The starting design was a 92-residue helical minibinder, laid mainly by its second and third helices against the strands and loops of an M48 family metalloprotease from Lactobacillus.

Target sequence: MRNLGKEELIEYLLNYAFKQSLSYILVKGETYDPALSFKNAHKMVINTNWHTSNELPFIIGHEIGHLMLGDSGIAY

Starting design: MSILDRFIEEKLSGYSEEEKERIKGSLRYLSEIAETIAESGDYNEENLRFYLRRIKKSRYFPVYVDYLKYLKENGLPKAEEILEILSEVLKE

Computed backbone of the complex, before any changes:
Amino acid sequence: MRNLGKEELIEYLLNYAFKQSLSYILVKGETYDPALSFKNAHKMVINTNWHTSNELPFIIGHEIGHLMLGDSGIAY
Amino acid sequence: MSILDRFIEEKLSGYSEEEKERIKGSLRYLSEIAETIAESGDYNEENLRFYLRRIKKSRYFPVYVDYLKYLKENGLPKAEEILEILSEVLKE
Repeated sequence: MRNLGKEELIEYLLNYAFKQSLSYILVKGETYDPALSFKNAHKMVINTNWHTSNELPFIIGHEIGHLMLGDSGIAY
Repeated sequence: MSILDRFIEEKLSGYSEEEKERIKGSLRYLSEIAETIAESGDYNEENLRFYLRRIKKSRYFPVYVDYLKYLKENGLPKAEEILEILSEVLKE
């Protein structure tokens, strides 16, 4: 994997989410508005105004992980 | 015209454009929550409570409450579930 800038990594993760049939909405919320995920709707809402923009790739990846794992899919 | 755009025009005419843009994002969050509950009938309650604890600290909190009531009365009655959880959060 080549090194990616913040914006390129975000694009990579959102493209990955699309390939996994996950919906996403990017919203400019208040500075501390957390991301939200809806497991049954397979949707995440991401705050593009998050106070620490370098965290956004990790936030997106974390929400993707929650949506792909479900509540206890690992207990299989 | 969307419910959100109508609310902004009707209720936020006294705010600056910068403030409207800031408020609009949070109103969009509330719309997405209410719409998703209406579509799926389900939500992560702990995640929603965490979000509501954040917005109750906002200087624009009264506007967000007004918008939830507006959504309830204007085609998204599932906003009532958000208001019920919010009432619990306010008692903390």

Every structure and outcome here was computed, so each is a prediction about binding and none is a measurement.

On helix 2, the binder's Y29 lay among target residues V27, D33, L36, V45 and N47 and hydrogen-bonded to the backbone of P34. The binder's I33 and T36 covered the target's F38, and its E32 formed a salt bridge with the target's K43. Helix 3 rested on the target's stretch from Y32 to L36, while the binder's S58 and Y64 hydrogen-bonded to the target's E30. This design was the current lead at the outset, and every change below was made in the binder.

The first variant changed R to E at position 28, and it matched the current lead in silico. The arginine on helix 2 had leaned against the target's V27, which the glutamate only grazed. That contact apparently mattered little, and the change was not kept.

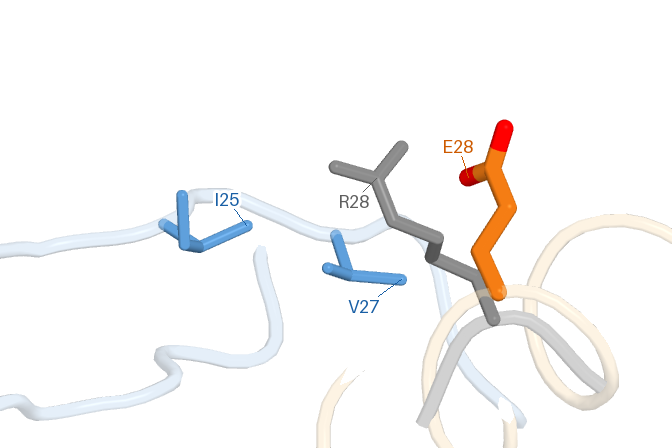
R to E at position 28 near target I25 and V27, with the old side chain in gray, the new one in orange and target residues in blue. Only one of the repeated predictions is pictured each time, with dashes for its possible hydrogen bonds; only those that persist from model to model count as bonds in the text.

Changing R to E at position 54 also left the prediction about level. This helix 3 side chain moved from the target's Y32 to its P34, and the salt bridge to target K43 passed from the binder's E32 to its E39. The lead stayed as it was.

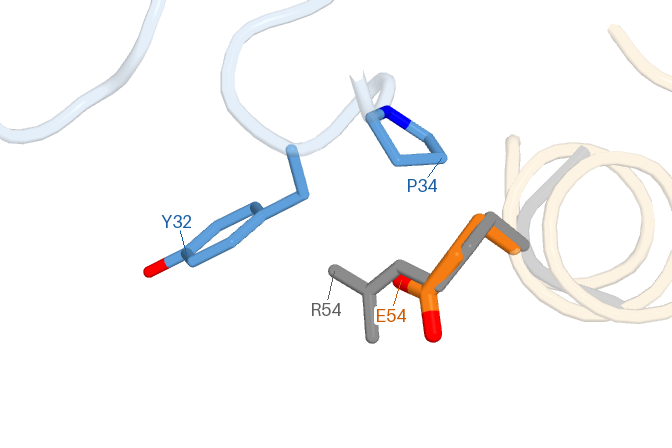
R to E at position 54, with target Y32 and P34.

A variant with Y to R at position 29 and D to A at position 42 underperformed by a wide margin in silico. The tyrosine had been nestled in a partly hydrophobic site, and the loop aspartate had hydrogen-bonded to the target's N40. The variant could not be placed reliably on the target, so its contacts were unknown and neither change could be blamed alone.

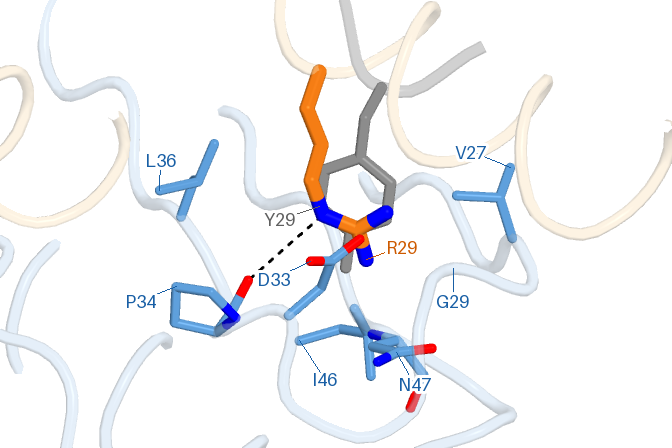
Y to R at position 29, with target V27, D33, P34, L36 and N47.

With E to A at position 39, predicted performance hardly moved. The glutamate had only brushed the target's K43, and the alanine made no lasting contact, which suggested a peripheral position.

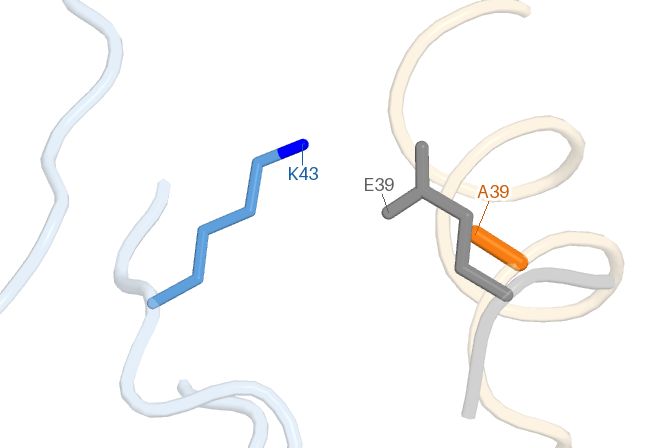
E to A at position 39, with target K43.

Next came N to V at position 47 with R to Q at position 54, and the pair ran even with the current lead. The valine kept the asparagine's contact with target L36 and added I74, while the glutamine stayed against target Y32. Elsewhere, the binder's D42 lost its hydrogen bond to target N40, so gains and losses may have cancelled.

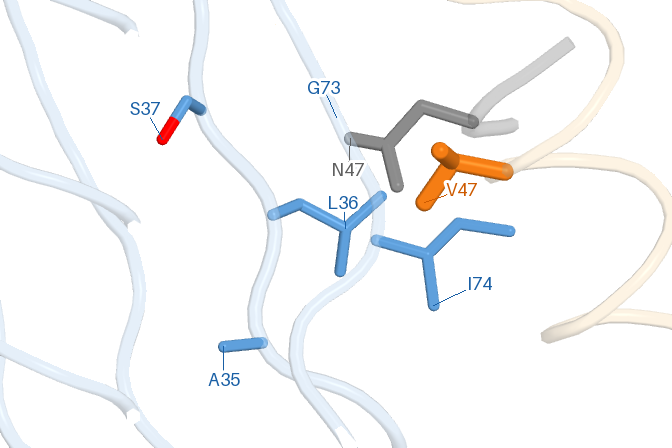
N to V at position 47, with target L36, S37 and I74.

F to Y at position 50 made no appreciable difference in silico. The phenylalanine had rested on the target's P34, whereas the tyrosine found no steady partner. That ring contact seemed dispensable, and the starting design remained the lead.

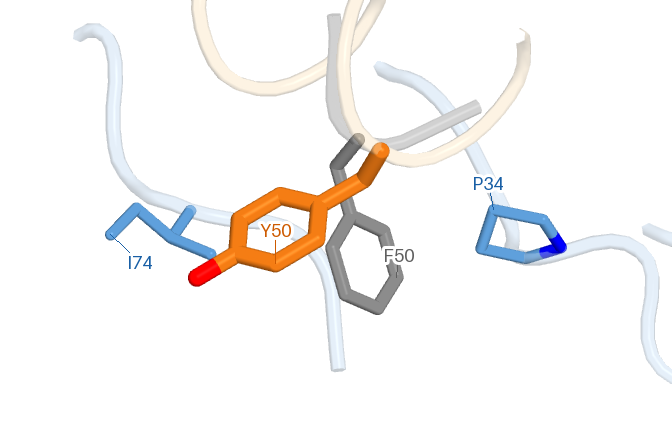
F to Y at position 50, with target P34 and I74.

The variant combining I to K at position 55 with Y to F at position 64 outperformed the current lead in silico. The isoleucine on helix 3 had scarcely reached the target's D33, but the lysine formed salt bridges with both E30 and D33, a natural match for this acidic loop. On helix 4, the phenylalanine gave up the tyrosine's hydrogen bond and contact with target E30. The binder's Y29 also gained contact with target I46 and a hydrogen bond to the V45 backbone. The salt bridges offered a plausible explanation, though neither change was tested alone. Both were carried forward.

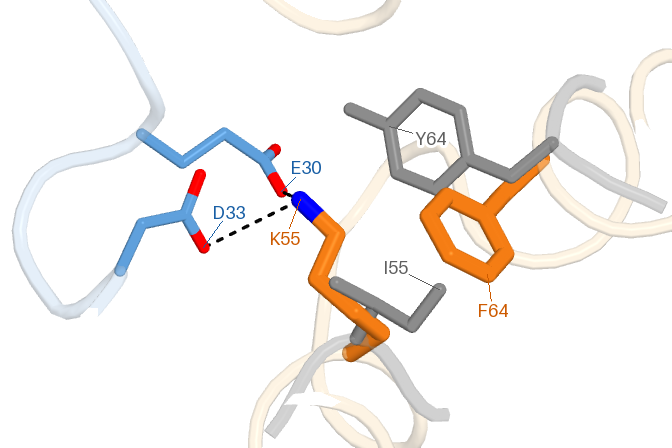
I to K at position 55 and Y to F at position 64, with target E30 and D33.

When I became L at position 33, the design underperformed the new lead in silico. In that lead the isoleucine touched the target's L36; the leucine touched F38 instead, and the binder's Y29 traded target I46 for L36. The two side chains are equally large and similarly greasy, so branching probably mattered to the fit.

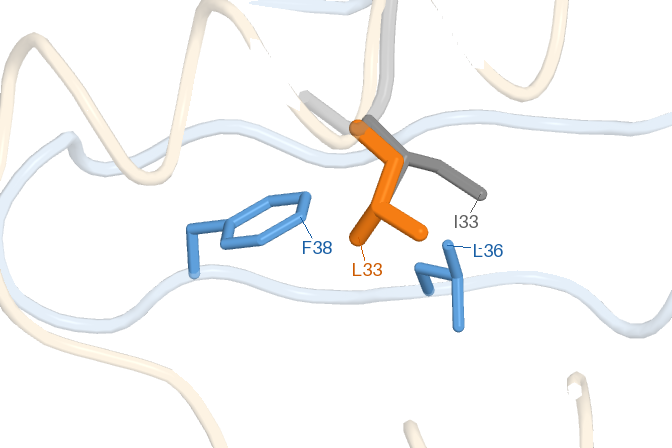
I to L at position 33, with target L36 and F38.

Y to W at position 29 underperformed severely in the prediction. The tyrosine had hydrogen-bonded to the backbones of target P34 and V45, and with tryptophan no dependable arrangement of the complex emerged. Being aromatic was evidently not enough, perhaps because the larger ring lacked both the room and the hydroxyl.

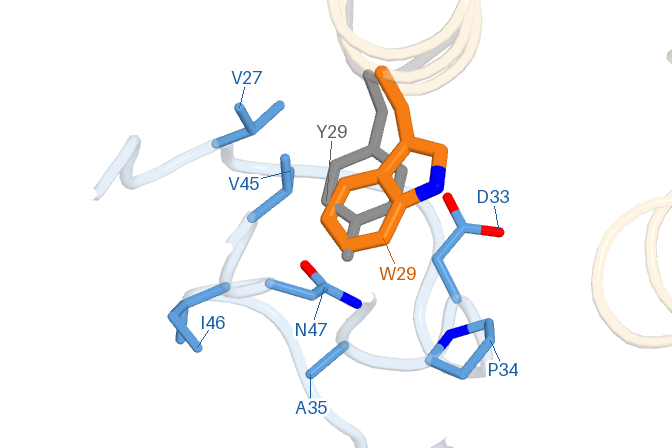
Y to W at position 29, with target V27, D33, P34, V45 and I46.

N to Q at position 47 outperformed the current lead by a large margin in silico. The asparagine had made only glancing contact with the target's L36. Longer by one methylene, the glutamine lay against L36 and hydrogen-bonded to the target's S37 backbone and E63 side chain. The binder's Y29 also gained a hydrogen bond to the backbone of target N47. Reach combined with a polar tip was the likely advantage, since the earlier valine offered neither. This variant became the lead.

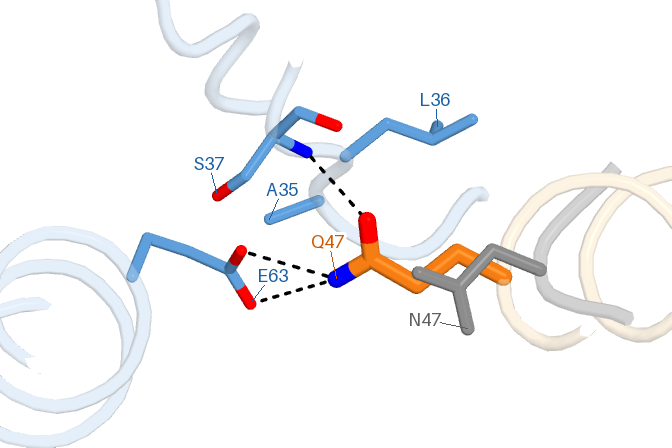
N to Q at position 47, with target L36, S37 and E63.

Changing S to G at position 26 gave a design that outperformed that lead in silico. The serine on helix 2 had hydrogen-bonded to the target's E30, while the glycine merely skimmed G29, E30 and D33. Meanwhile the binder's R54 gained contact with target P34, and its F64 with E30. Removing the side chain may have let the loop settle closer, outweighing the lost bond. The glycine was carried forward.

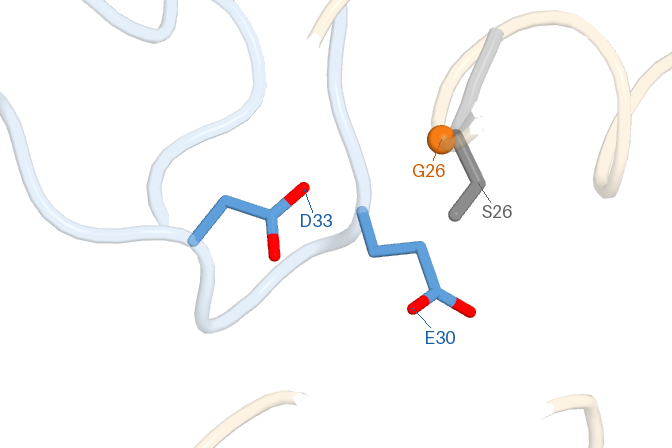
S to G at position 26, with target E30 and D33.

Together, R to N at position 28 and F to M at position 64 underperformed in silico. Position 28 stayed at the fringe of the target's V27, but the methionine lost the ring's contact with target E30, and the salt bridge between binder E32 and target K43 disappeared. Either loss could have contributed.

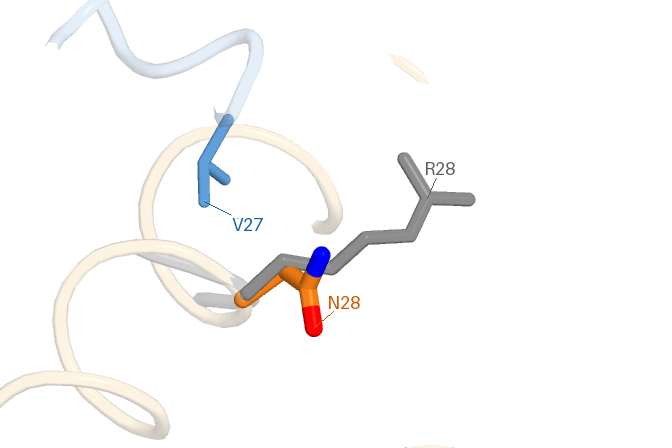
R to N at position 28, with target V27.

The variant with G to E at position 25 and F to M at position 50 likewise underperformed in silico. The glutamate made a salt bridge with the target's K28, which the glycine had hardly touched, and the methionine kept the contact with target P34. The binder's R54 lost its own contact with P34, but the contacts did not clearly explain the decline.

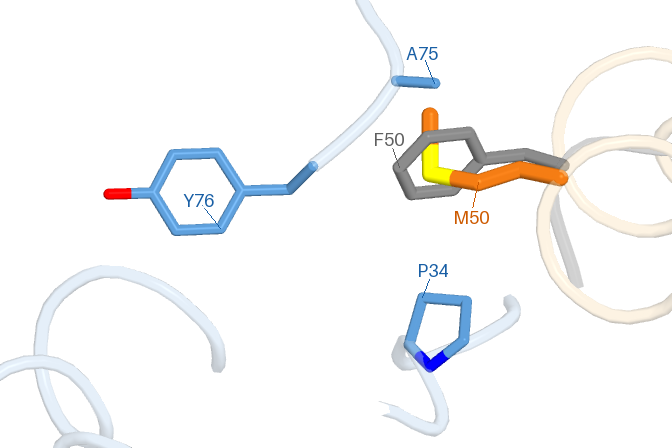
F to M at position 50, with target P34, A75 and Y76.

Y to D at position 29, paired with L to W at position 48, underperformed heavily in silico. The leucine had lain at the very edge of target L36, and the variant yielded no trustworthy placement. Swapping the tyrosine for a short acid beside the target's D33 was a likely cause, though the bulky tryptophan could have shared the blame.

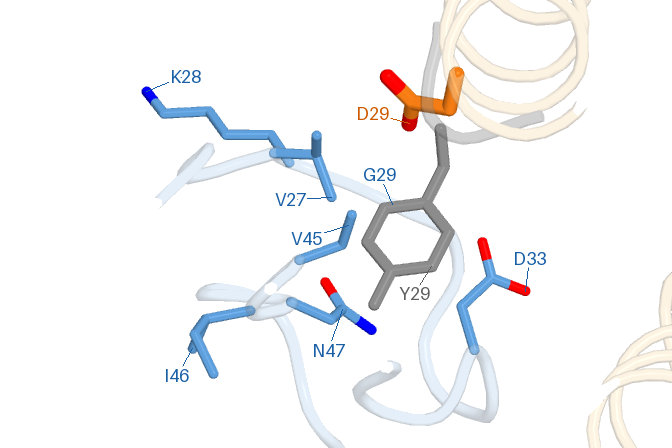
Y to D at position 29, with target V27, D33, V45, I46 and N47.

R to E at position 54, now made in the current lead, again came out about even. The glutamate kept the contact with target P34 but lost the arginine's hydrogen bond to the Y32 backbone. Neither that bond nor the positive charge appeared essential, and the arginine stayed.

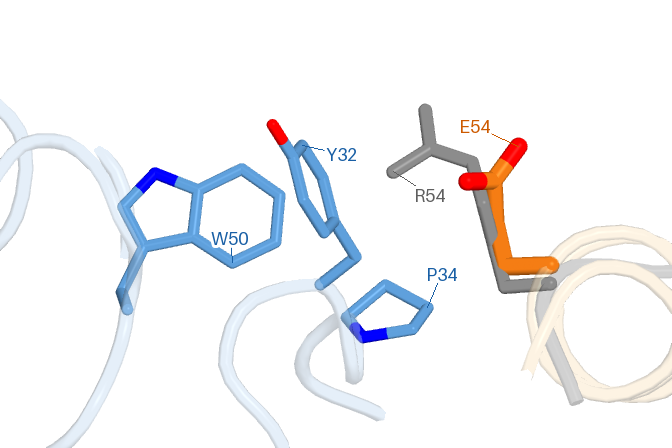
R to E at position 54, with target Y32, P34 and W50.

A large underperformance in silico followed R to M at position 54 with F to R at position 64. The methionine lost the same backbone bond while touching target Y32 and P34, and the new arginine added salt bridges to target E30 and D33. Farther off, the binder's I33 came away from target F38, and its S40 from A41. The arginine may have competed with the binder's K55 for those acids, but the pair left the cause unresolved.

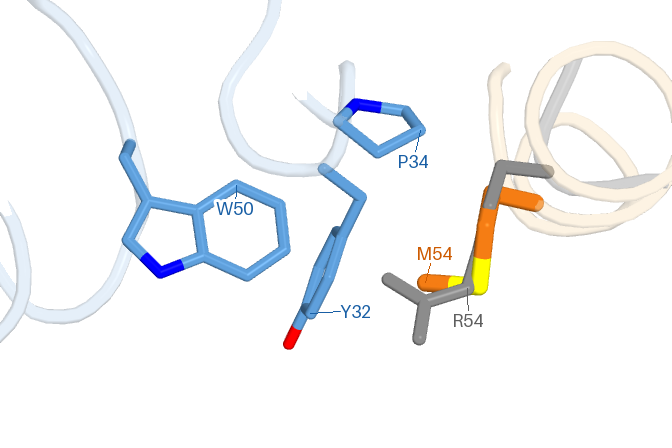
R to M at position 54, with target Y32, P34 and W50.

With G to V at position 26 and Y to R at position 51, the design badly underperformed in silico. The valine pressed against the target's E30, where glycine had left space. The tyrosine had spanned target D33, P34 and L36, and the arginine kept only P34. The binder's Y29 also lost its hydrogen bond to the target's V45 backbone, suggesting that crowding, the missing ring or both had shifted the helices.

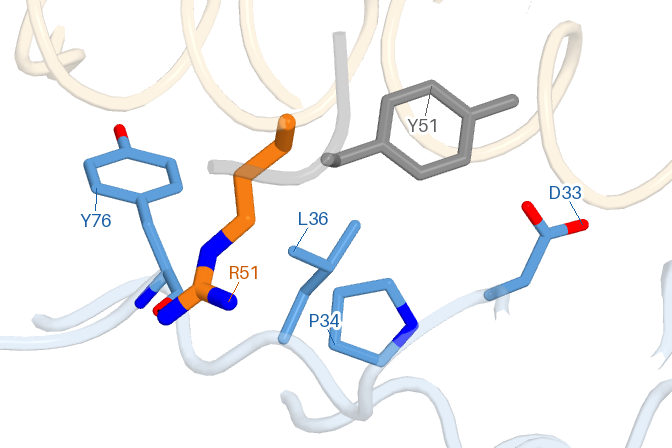
Y to R at position 51, with target D33, P34 and L36.

D to E at position 42 performed on a par with the current lead. The longer side chain kept its contact with target N40, reached F38 and hydrogen-bonded to the K39 backbone. However, the binder's I33 and S40 lost contact with target F38 and A41, which may have offset those gains. The change was not kept.

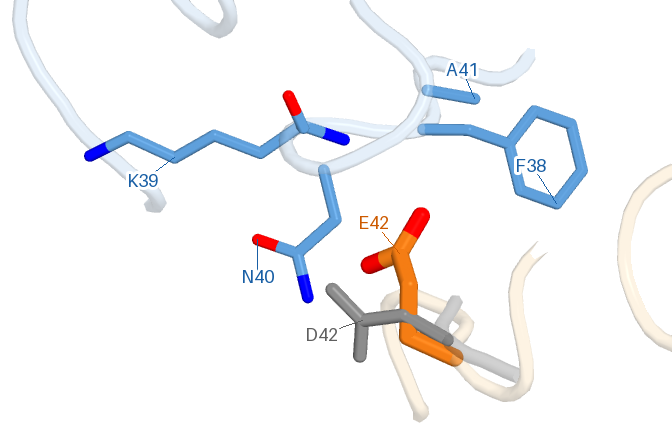
D to E at position 42, with target F38, K39 and N40.

Y to K at position 29 drastically underperformed in silico. Where the tyrosine had fitted among target V27, V45 and I46, the lysine left the complex without a credible placement. As with the other replacements here, the likely loss was a flat ring and a hydroxyl positioned for the target's backbone.

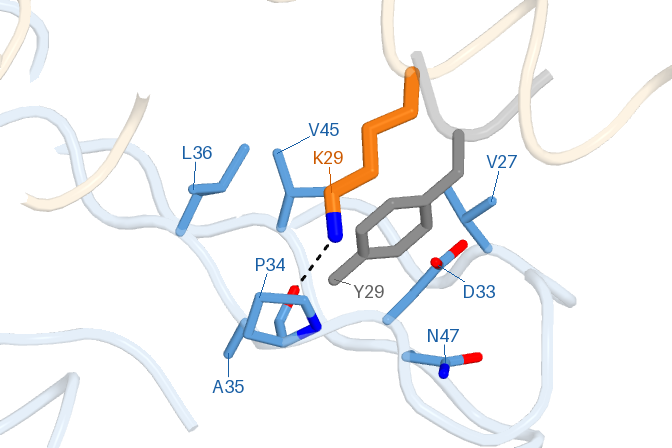
Y to K at position 29, with target V27, D33, P34, V45 and N47.

The best design overall carried S to G at position 26, N to Q at position 47, I to K at position 55 and Y to F at position 64. It far outperformed the starting design in silico, and its interface was predicted with confidence.

Final design: MSILDRFIEEKLSGYSEEEKERIKGGLRYLSEIAETIAESGDYNEEQLRFYLRRKKKSRYFPVFVDYLKYLKENGLPKAEEILEILSEVLKE

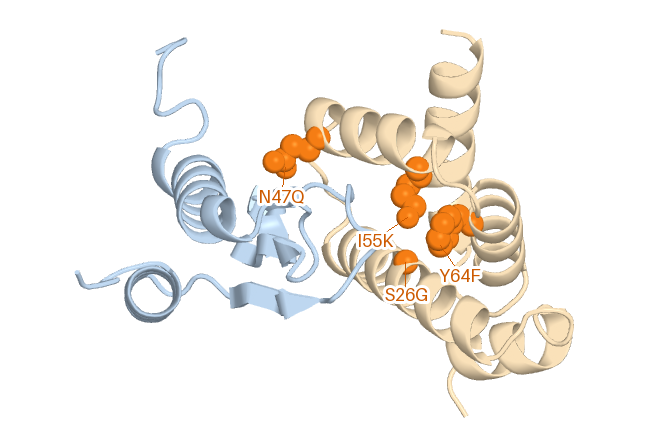
The final complex, with the target in pale blue, the binder in pale orange and the side chains that differ from the start as orange spheres.

For this target, the predictions favored tyrosine at binder position 29, bonded to the backbones of target P34, V45 and N47; every variant that replaced it did far worse. They favored glutamine at 47 to reach target S37 and E63, isoleucine over leucine at 33 against target L36 and F38, and glycine at 26 beside the acidic loop. With less certainty, because the changes came in pairs, they favored lysine at 55 facing target E30 and D33, phenylalanine at 64 and tyrosine at 51. Binder positions 28, 39, 42, 50 and 54 each tolerated a single change. The predictions argued against disturbing the tyrosine at 29, probably against bulk at 26, and against assuming that another salt bridge would make a better design.